The starting design was a helical minibinder of 94 residues, modelled against a bacterial type III secretion system chaperone of the CesT family, from Pseudomonadota.

Target sequence: MTHPYQNLLTDLAQHIGVDPPSLLAEQELRIDALSIFVQQSGEEEAPDVLLCTVLGELPQPRFAQVARTLLQANHLWVGTGGGTLGLSPEGDTVTWCLRLPLQKLDAQMLAVLLADFAKLGLAWREYLEADEGAAPEAPMQMPSMMFAMRV

Starting binder sequence: SVRIDIDEFLDRLLRFASEILDEERLERFRDRVYGYKRFYGPYLEDLAGFRLYQMRIFYVFGKKFGASDEEVEALRAFYREFVEEQAERDRRRR

In silico complex, binder last:
């Protein structure tokens, strides 16, 4: 864990009112029912902040429809906020990951991004958990700050 | 970065889970976590990779294997203790 990343997490914890040592040790934030893992990734010269979460299970009765929708959401990032939706190797767990350039982040920006990540993640979870016939529309929308930060 | 002894982790994880899961669920859980080792291999021996796949274990322990929210919290505490022990071993080697 590098000093810039440690400083970012410390500042984030202070900004959102959580204990900084606990955030640095766990590198996980729980927003509503969504657990978001935060960690440093990427090369030393171009480090990223990685956000990752489990969205839910891929519903077996709707497998083909949902799998197609997940691929469509990845297409041009229309449903992923610039990240990636994935399926576990067992084929039953949907994950979502987003990389953000560390050098472009401060605590206020990261707090906004985490809120947006949680909001979109919960919309995806609702889509995955819905019964057949009652499923909401998949949350396909134009990118926000998440998408703009990727460059 | 912290090196993870994945074989030690899995042995201790299954002992932890045996206090919570019945025999049928424990055997299915064993198959799943050893499946992770086979699929991800050396990626789990580094803390960065290890953390990402623990995210999934926390999720499935409750949702697929019927652990209560309190039992999933105990699993998170077990994980933190294990990682702290692994980190201490790395510091002593330096």
């Amino acid at each position: 864990m590098t000093h810039p990343y440690q400083n970012l997490l410390t500042d984030l914890a202070q900004h959102i009112g959580v204990d900084p040592p606990s955030l640095l040790a766990e590198q996980e934030l729980r927003i509503d029912a969504l657990s978001i893992f935060v960690q440093q990734s990427g090369e030393e010269e171009a480090p990223d902040v990685l956000l990752c979460t489990v969205l839910g299970e891929l519903p077996q009765p709707r497998f083909a429809q949902v799998a197609r929708t997940l691929l469509q959401a990845n297409h041009l990032w229309v449903g992923t906020g610039g990240g990636t939706l994935g399926l576990s190797p067992e084929g039953d767990t949907v994950t979502w990951c987003l990389r953000l350039p560390l050098q472009k982040l401060d605590a206020q920006m990261l707090a906004v991004l985490l809120a947006d990540f949680a909001k979109l993640g919960l919309a995806w979870r609702e889509y995955l958990e819905a019964d057949e016939g009652a499923a909401p529309e998949a949350p396909m929308q134009m990118p926000s700050m998440m998408f703009a930060m990727r460059v | 970065s912290v090196r993870i002894d994945i074989d030690e982790f899995l042995d201790r994880l299954l002992r932890f889970a045996s206090e919570i899961l019945d025999e049928e669920r424990l055997e299915r859980f064993r198959d799943r976590v050893y499946g992770y080792k086979r699929f991800y291999g050396p990626y789990l021996e580094d803390l960065a990779g290890f953390r990402l796949y623990q995210m999934r274990i926390f999720y499935v322990f409750g949702k697929k294997f019927g652990a209560s929210d309190e039992e999933v919290e105990a699993l998170r505490a077990f994980y933190r203790e294990f990682v702290e022990e692994q980190a201490e071993r790395d510091r002593r080697r330096r």

The binder's third helix lay across the target's strands, with Leu52, Met55, Phe58 and Tyr59 covering a largely apolar surface that included target Phe37, Leu50, Cys52 and Val54. Its second helix met the target loop bearing Pro89, Glu90 and Asp92, and its fourth formed salt bridges with target Glu26, Glu28 and Arg30. All structures and binding outcomes described here were computed predictions, not measurements.

## Round 1: positions 48 and 58

The change was p.Ala48Glu with p.Phe58Ile, and the binder's predicted hold on the target became tighter. Both sites lay in the third helix. Ala48 had offered only a backbone hydrogen bond to target Gln39. Glu48 kept it, packed against and hydrogen-bonded to target Ser41, and formed a salt bridge with target Arg99. Ile58 only grazed target Phe37, which Phe58 had packed against, but binder Arg51 and Gln54 now met that ring. The new charge pair was a plausible source of the gain, although this round did not separate the replacements. Both were carried forward.

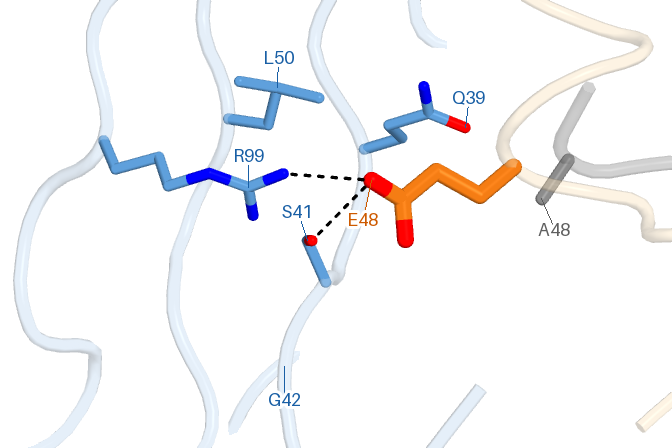
The p.Ala48Glu site with target Gln39, Ser41 and Arg99; close-ups show the old side chain in gray, the new one in orange and target residues in blue. These views use one predicted model apiece and draw its polar contacts as dashes; the text goes by what most predictions agree on, which may be fewer bonds.

## Round 2: positions 39 and 46

With p.Phe39Trp and p.Asp46Thr in place, the binder was predicted to outbind the best design so far. Trp39, in the second helix, rested on target Pro89 as Phe39 had, and its larger ring may have covered the proline better. Binder loop position 46 had no lasting target contact before or after. The contacts did not show which replacement helped, and both were kept.

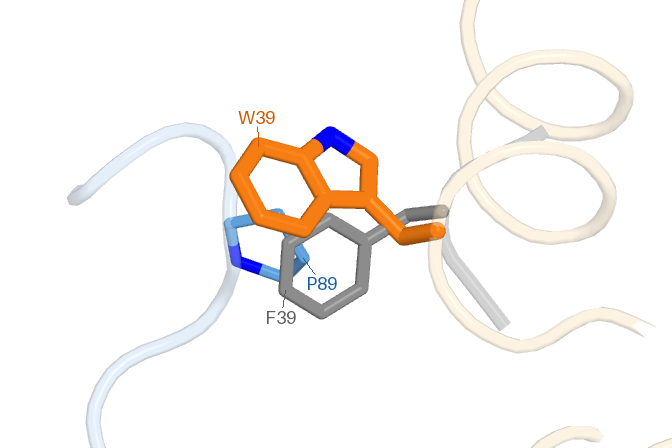
The p.Phe39Trp site with target Pro89.

## Round 3: positions 48 and 58

When p.Glu48Ser and p.Ile58Tyr were made, predicted binding fell sharply. Ser48 retained the backbone bond to target Gln39 but lost the glutamate's contacts with target Ser41, Leu50 and Arg99. Tyr58 restored aromatic packing against target Phe37, which did not rescue the pair. Serine was probably too short to reach the glutamate's partners, though the tyrosine may also have carried a cost. Neither was retained.

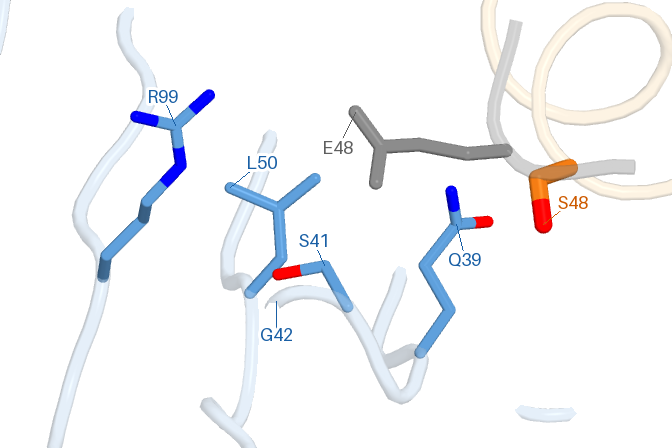
The p.Glu48Ser site with target Gln39, Ser41, Leu50 and Arg99.

## Round 4: positions 59 and 73

Compared with the best design so far, p.Tyr59Leu with p.Glu73Phe produced much looser predicted binding. Tyr59, in the third helix, had lain against target Val54, Gly56 and Thr93, while Glu73, in the fourth, had paired with target Arg30. The variant could not be placed reliably on the target, so its contacts were unknown. Removing a broad ring and a complementary charge together may have cost too much, and the pair was discarded.

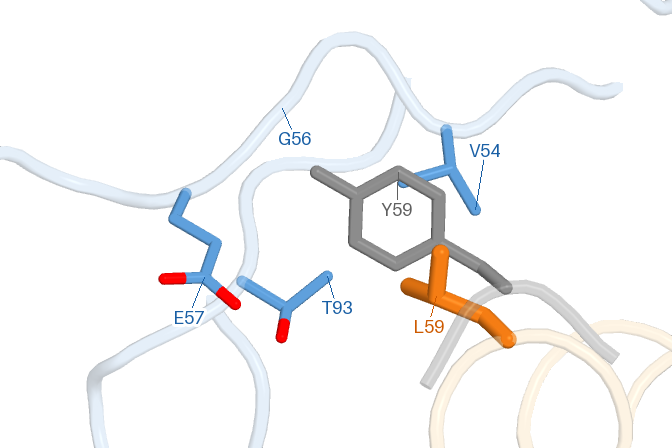
The p.Tyr59Leu site with target Val54, Gly56, Glu57 and Thr93.

## Round 5: position 65

The change was p.Phe65Tyr, and the predicted hold was neither appreciably tighter nor looser. Neither residue at this third-helix position engaged the target consistently, so the added hydroxyl apparently had no partner there. The binder kept Phe65.

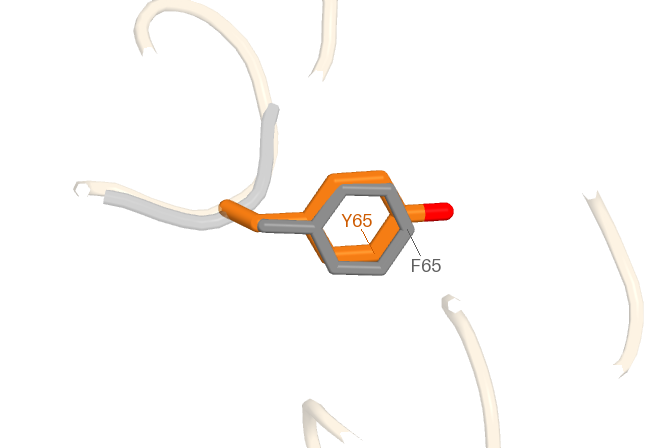
The p.Phe65Tyr site, with no target residue near enough to be drawn.

## Round 6: position 55

With p.Met55Arg in place, the binder was predicted to fall far short of the best design so far. Met55, in the middle of the third helix, had nestled against target Phe37, Cys52, Thr53 and Val54. Arg55 kept only the Phe37 packing and instead hydrogen-bonded to target Gln39 and the backbone of target Gln27. Binder Arg51 also lost its bond to the backbone of target Glu26. New polar contacts apparently could not compensate for vacating an apolar patch, and Met55 stayed.

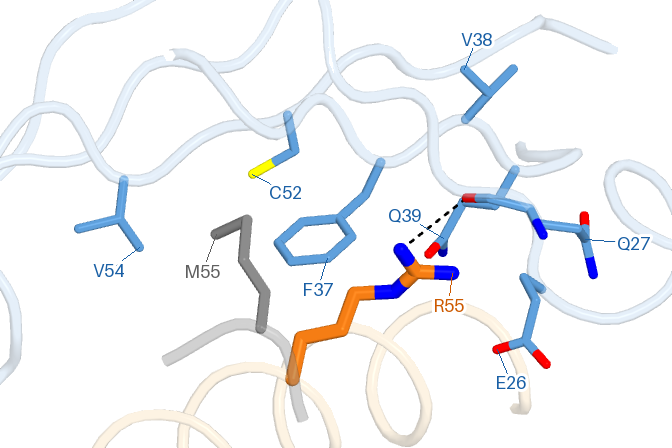
The p.Met55Arg site with target Gln27, Phe37, Gln39, Cys52 and Val54.

## Round 7: position 59

When p.Tyr59Gln was made, predicted binding went down. Gln59 still reached target Val54 but no longer covered target Gly56 or Thr93, and binder Arg56 shifted its packing from target Thr95 to Thr93. Glycine leaves backbone exposed for a flat ring to lie on, a role that a slender glutamine probably filled poorly. Tyr59 was retained.

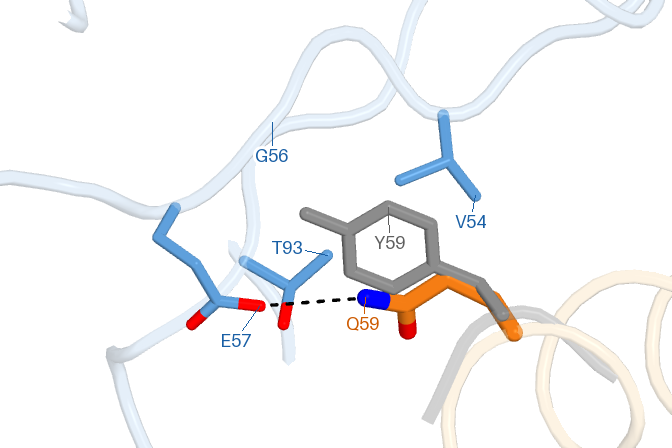
The p.Tyr59Gln site with target Val54, Gly56, Glu57 and Thr93.

## Round 8: positions 55 and 56

Relative to the best design so far, p.Met55Glu with p.Arg56Lys gave much looser predicted binding. No dependable arrangement of the complex emerged. Met55 had covered the patch between target Phe37 and Val54, and Arg56 had leaned on target Thr95. A carboxylate would be costly to bury on that patch, consistent with the result for arginine at position 55, but the lysine's share was unresolved. Both were dropped.

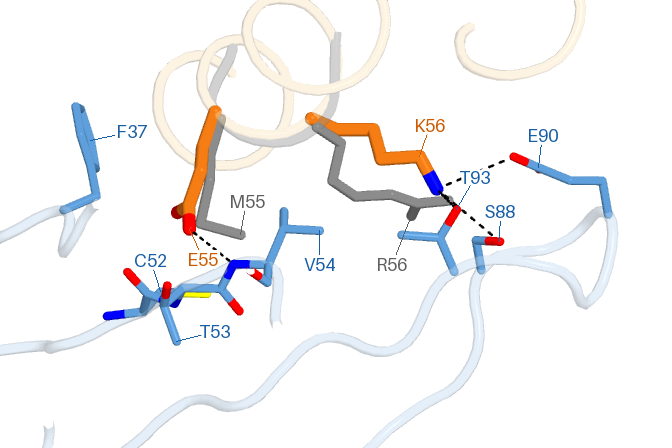
The p.Met55Glu and p.Arg56Lys sites with target Phe37, Cys52, Val54, Glu90 and Thr93.

## Round 9: positions 48 and 51

The change was p.Glu48Ile with p.Arg51Asn, and the predicted hold became far looser. Ile48 packed against target Gln39 and Ser41, but its side chain could neither hydrogen-bond to Ser41 nor pair with target Arg99. Arg51, a helical turn away, had bonded to the backbone of target Glu26 and Gln27 while lying along target Phe37 and Gln39. The shorter Asn51 made only a hydrogen bond to Gln39. Either set of losses could have contributed, and neither replacement was kept.

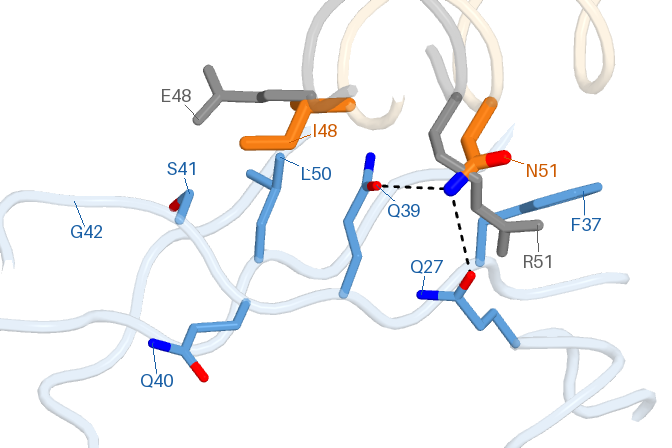
The p.Glu48Ile and p.Arg51Asn sites with target Gln27, Phe37, Gln39 and Ser41.

## Round 10: positions 32 and 80

With p.Arg32Glu and p.Arg80Ala in place, the binder was predicted to underperform the best design so far. Arg32, in the second helix, had packed against target Glu90 and formed a salt bridge with target Asp92. Arg80, in the fourth, had rested on target Ala25 and Glu26. Neither new residue held a steady contact, and binder Lys64 lost its salt bridge with target Glu57. Both replacements removed positive charge near acidic target residues, which probably explained their joint cost. The arginines were retained.

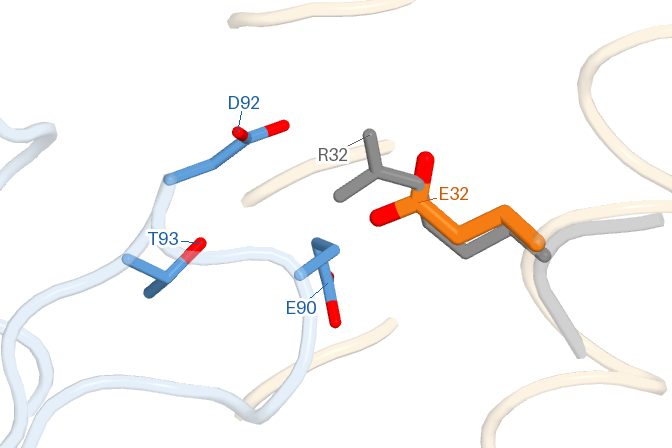
The p.Arg32Glu site with target Glu90, Asp92 and Thr93.

## Round 11: position 48

When p.Glu48Gln was made, predicted binding declined. Gln48 preserved the backbone bond to target Gln39 and packed against Gln39 and Ser41, but lost the Ser41 hydrogen bond, the Leu50 packing and the salt bridge with target Arg99. Because glutamine is nearly the same size as glutamate, this single replacement suggested that the negative charge itself mattered. Glu48 stayed.

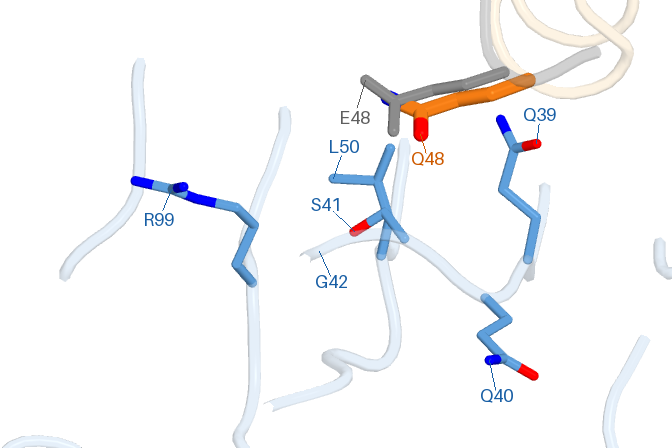
The p.Glu48Gln site with target Gln39, Ser41, Leu50 and Arg99.

## Round 12: positions 51 and 76

Against the best design so far, p.Arg51Ala with p.Arg76Ala produced far looser predicted binding, and the binder's position on the target became uncertain. Alanine could reproduce neither the bonds from Arg51 to the backbone of target Glu26 and Gln27 nor the salt bridge from fourth-helix Arg76 to target Glu28. Any relief of repulsion between Arg76 and nearby target Arg30 was apparently insufficient. The individual costs were not separable, and the pair was rejected.

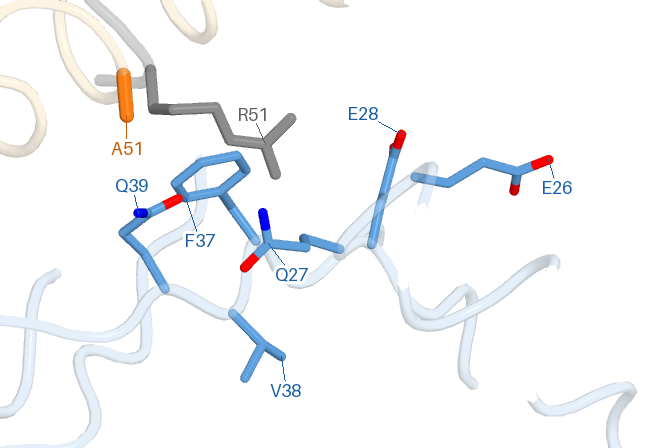
The p.Arg51Ala site with target Glu26, Gln27, Phe37 and Gln39.

## Round 13: position 59

The change was p.Tyr59Leu alone, and the predicted hold was much looser. Leu59 touched target Val54 but gave up the tyrosine's contacts with target Gly56 and Thr93, while binder Arg56 lost its packing against target Thr95. Leucine alone was thus enough for a large loss, without the second replacement of round 4. Together with the glutamine result, this suggested a need for the ring's reach and flat shape rather than hydrophobicity alone. The contacts did not explain why leucine fared worse than glutamine. Tyr59 remained.

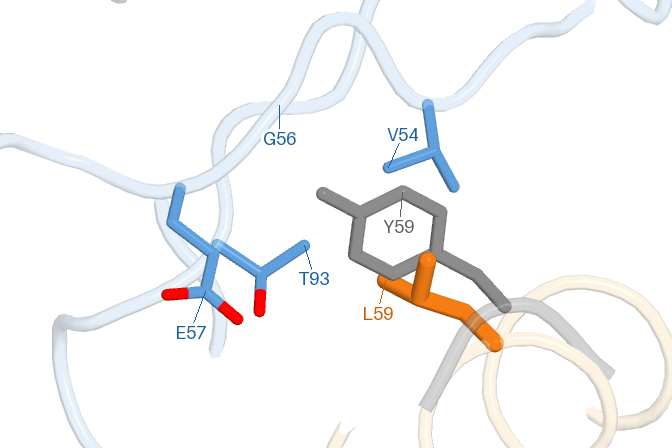
The p.Tyr59Leu site with target Val54, Gly56, Glu57 and Thr93.

## Round 14: position 52

With p.Leu52Gln in place, the binder was predicted to bind less well than the best design so far. Leu52, in the third helix, had packed against target Leu50 and Cys52, whereas Gln52 only brushed target Gln39, Cys52 and Cys97. A polar amide probably suited this hydrophobic surface poorly, and the leucine was kept.

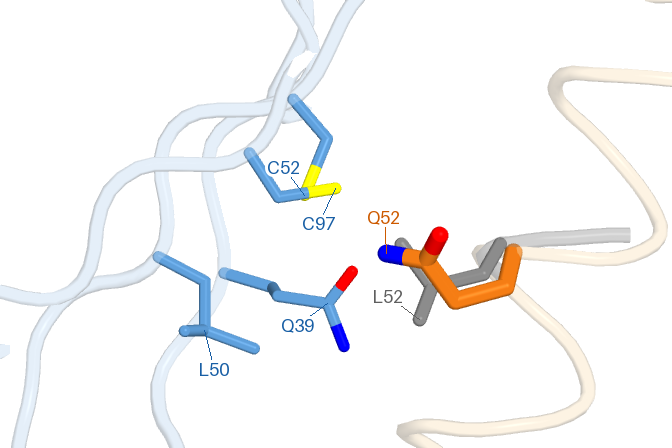
The p.Leu52Gln site with target Gln39, Leu50, Cys52 and Cys97.

## Round 15: position 51

When p.Arg51Met was made, predicted binding dropped. Met51 was long enough to touch target Gln27, but it lacked arginine's hydrogen-bond donors for the backbone of target Glu26 and Gln27 and no longer lay along target Phe37 or Gln39. Binder Glu48 also lost its backbone bond to target Gln39. Length alone appeared insufficient, and Arg51 was retained.

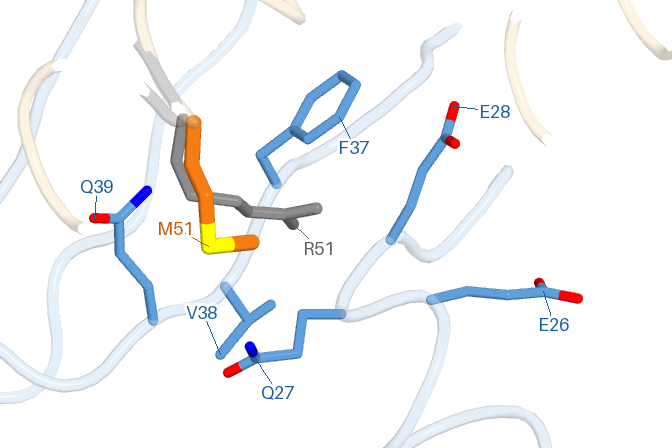
The p.Arg51Met site with target Glu26, Gln27, Phe37 and Gln39.

## Round 16: position 51

Compared with the best design so far, p.Arg51Leu gave looser predicted binding. Leu51 packed against target Gln39 but lost the Phe37 contact and the bonds to the target backbone. Every alternative tried here lacked those backbone bonds, suggesting that the position needed both reach and a hydrogen-bonding tip. The arginine stayed.

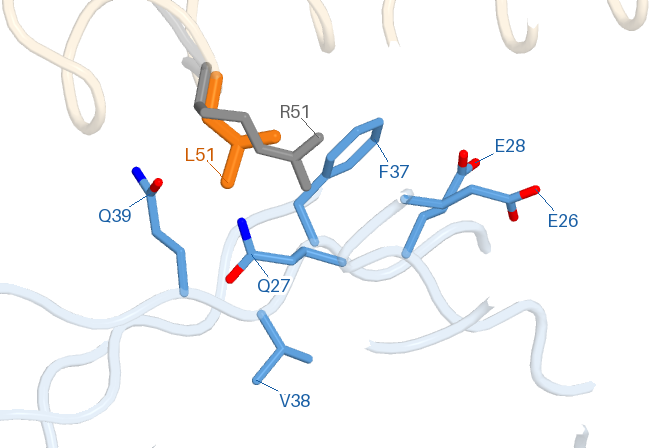
The p.Arg51Leu site with target Glu26, Gln27, Phe37 and Gln39.

## Round 17: position 54

The change was p.Gln54Met, and the predicted hold became tighter. Gln54, in the third helix, had packed against target Phe37, whereas Met54 had no persistent target contact. However, binder Arg51 gained hydrogen bonds to target Gln39 and the backbone of target Val38, and binder Arg80 formed a salt bridge with target Glu28. The benefit may therefore have been indirect, through the positioning of nearby side chains. Met54 was carried forward.

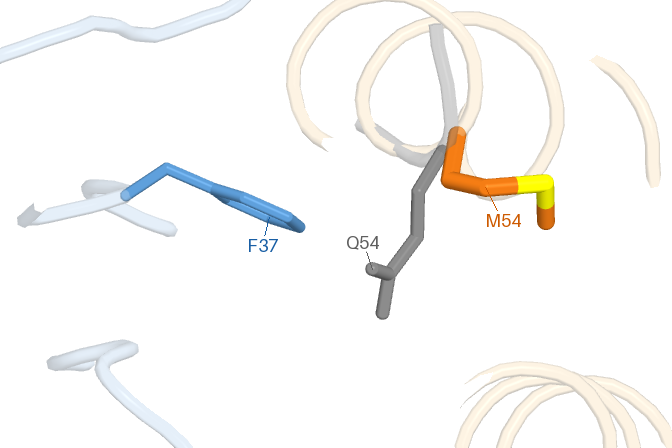
The p.Gln54Met site with target Phe37.

## Round 18: position 42

With p.Pro42Ala in place, the binder was predicted to roughly match the best design so far. Neither residue at this binder loop position contacted the target steadily, and the proline's rigidity apparently mattered little to the interface. The replacement was not adopted.

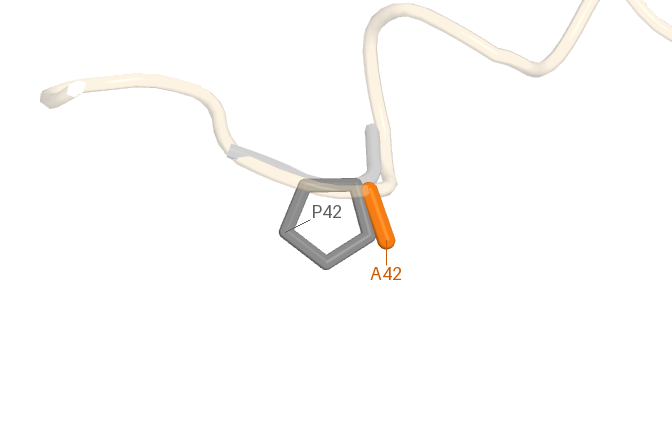
The p.Pro42Ala site, with no target residue near enough to be drawn.

## The final design and the target's preferences

The best design overall came from round 17 and carried p.Phe39Trp, p.Asp46Thr, p.Ala48Glu, p.Gln54Met and p.Phe58Ile. It was predicted to bind far better than the starting design, with a confidently modelled interface.

Final binder sequence: SVRIDIDEFLDRLLRFASEILDEERLERFRDRVYGYKRWYGPYLETLEGFRLYMMRIIYVFGKKFGASDEEVEALRAFYREFVEEQAERDRRRR

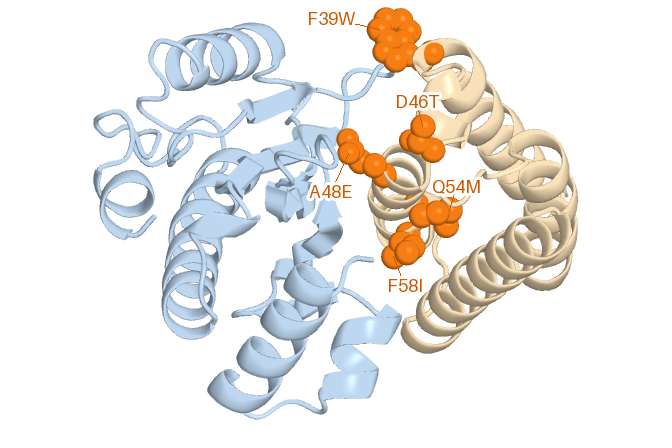
The whole final complex, with the target in pale blue, the binder in pale orange and side chains that differ from the start as orange spheres.

The predictions favored an interface carried by the binder's third helix. Its center called for apolar Leu52 and Met55 over the target surface around Phe37, Cys52 and Val54, and the broad ring of Tyr59 across target Val54, Gly56 and Thr93. Beside that center, they favored negatively charged Glu48 facing target Ser41 and Arg99, and the long, hydrogen-bonding Arg51 reaching the target backbone near Gln27. Met54 was preferred to glutamine despite making no steady contact.

At the edges, the favored design placed aromatic residues, including Trp39, on target Pro89. It set Arg32 and Lys64 against target Asp92 and Glu57, Arg76 and Arg80 against target Glu28, and Glu73 against target Arg30, although none of these was tested alone. The predictions argued against polar or charged residues at binder positions 52 and 55, smaller nonaromatic residues at 59, neutral residues at 48, apolar residues at 51, and stripping away the complementary charges around the rim.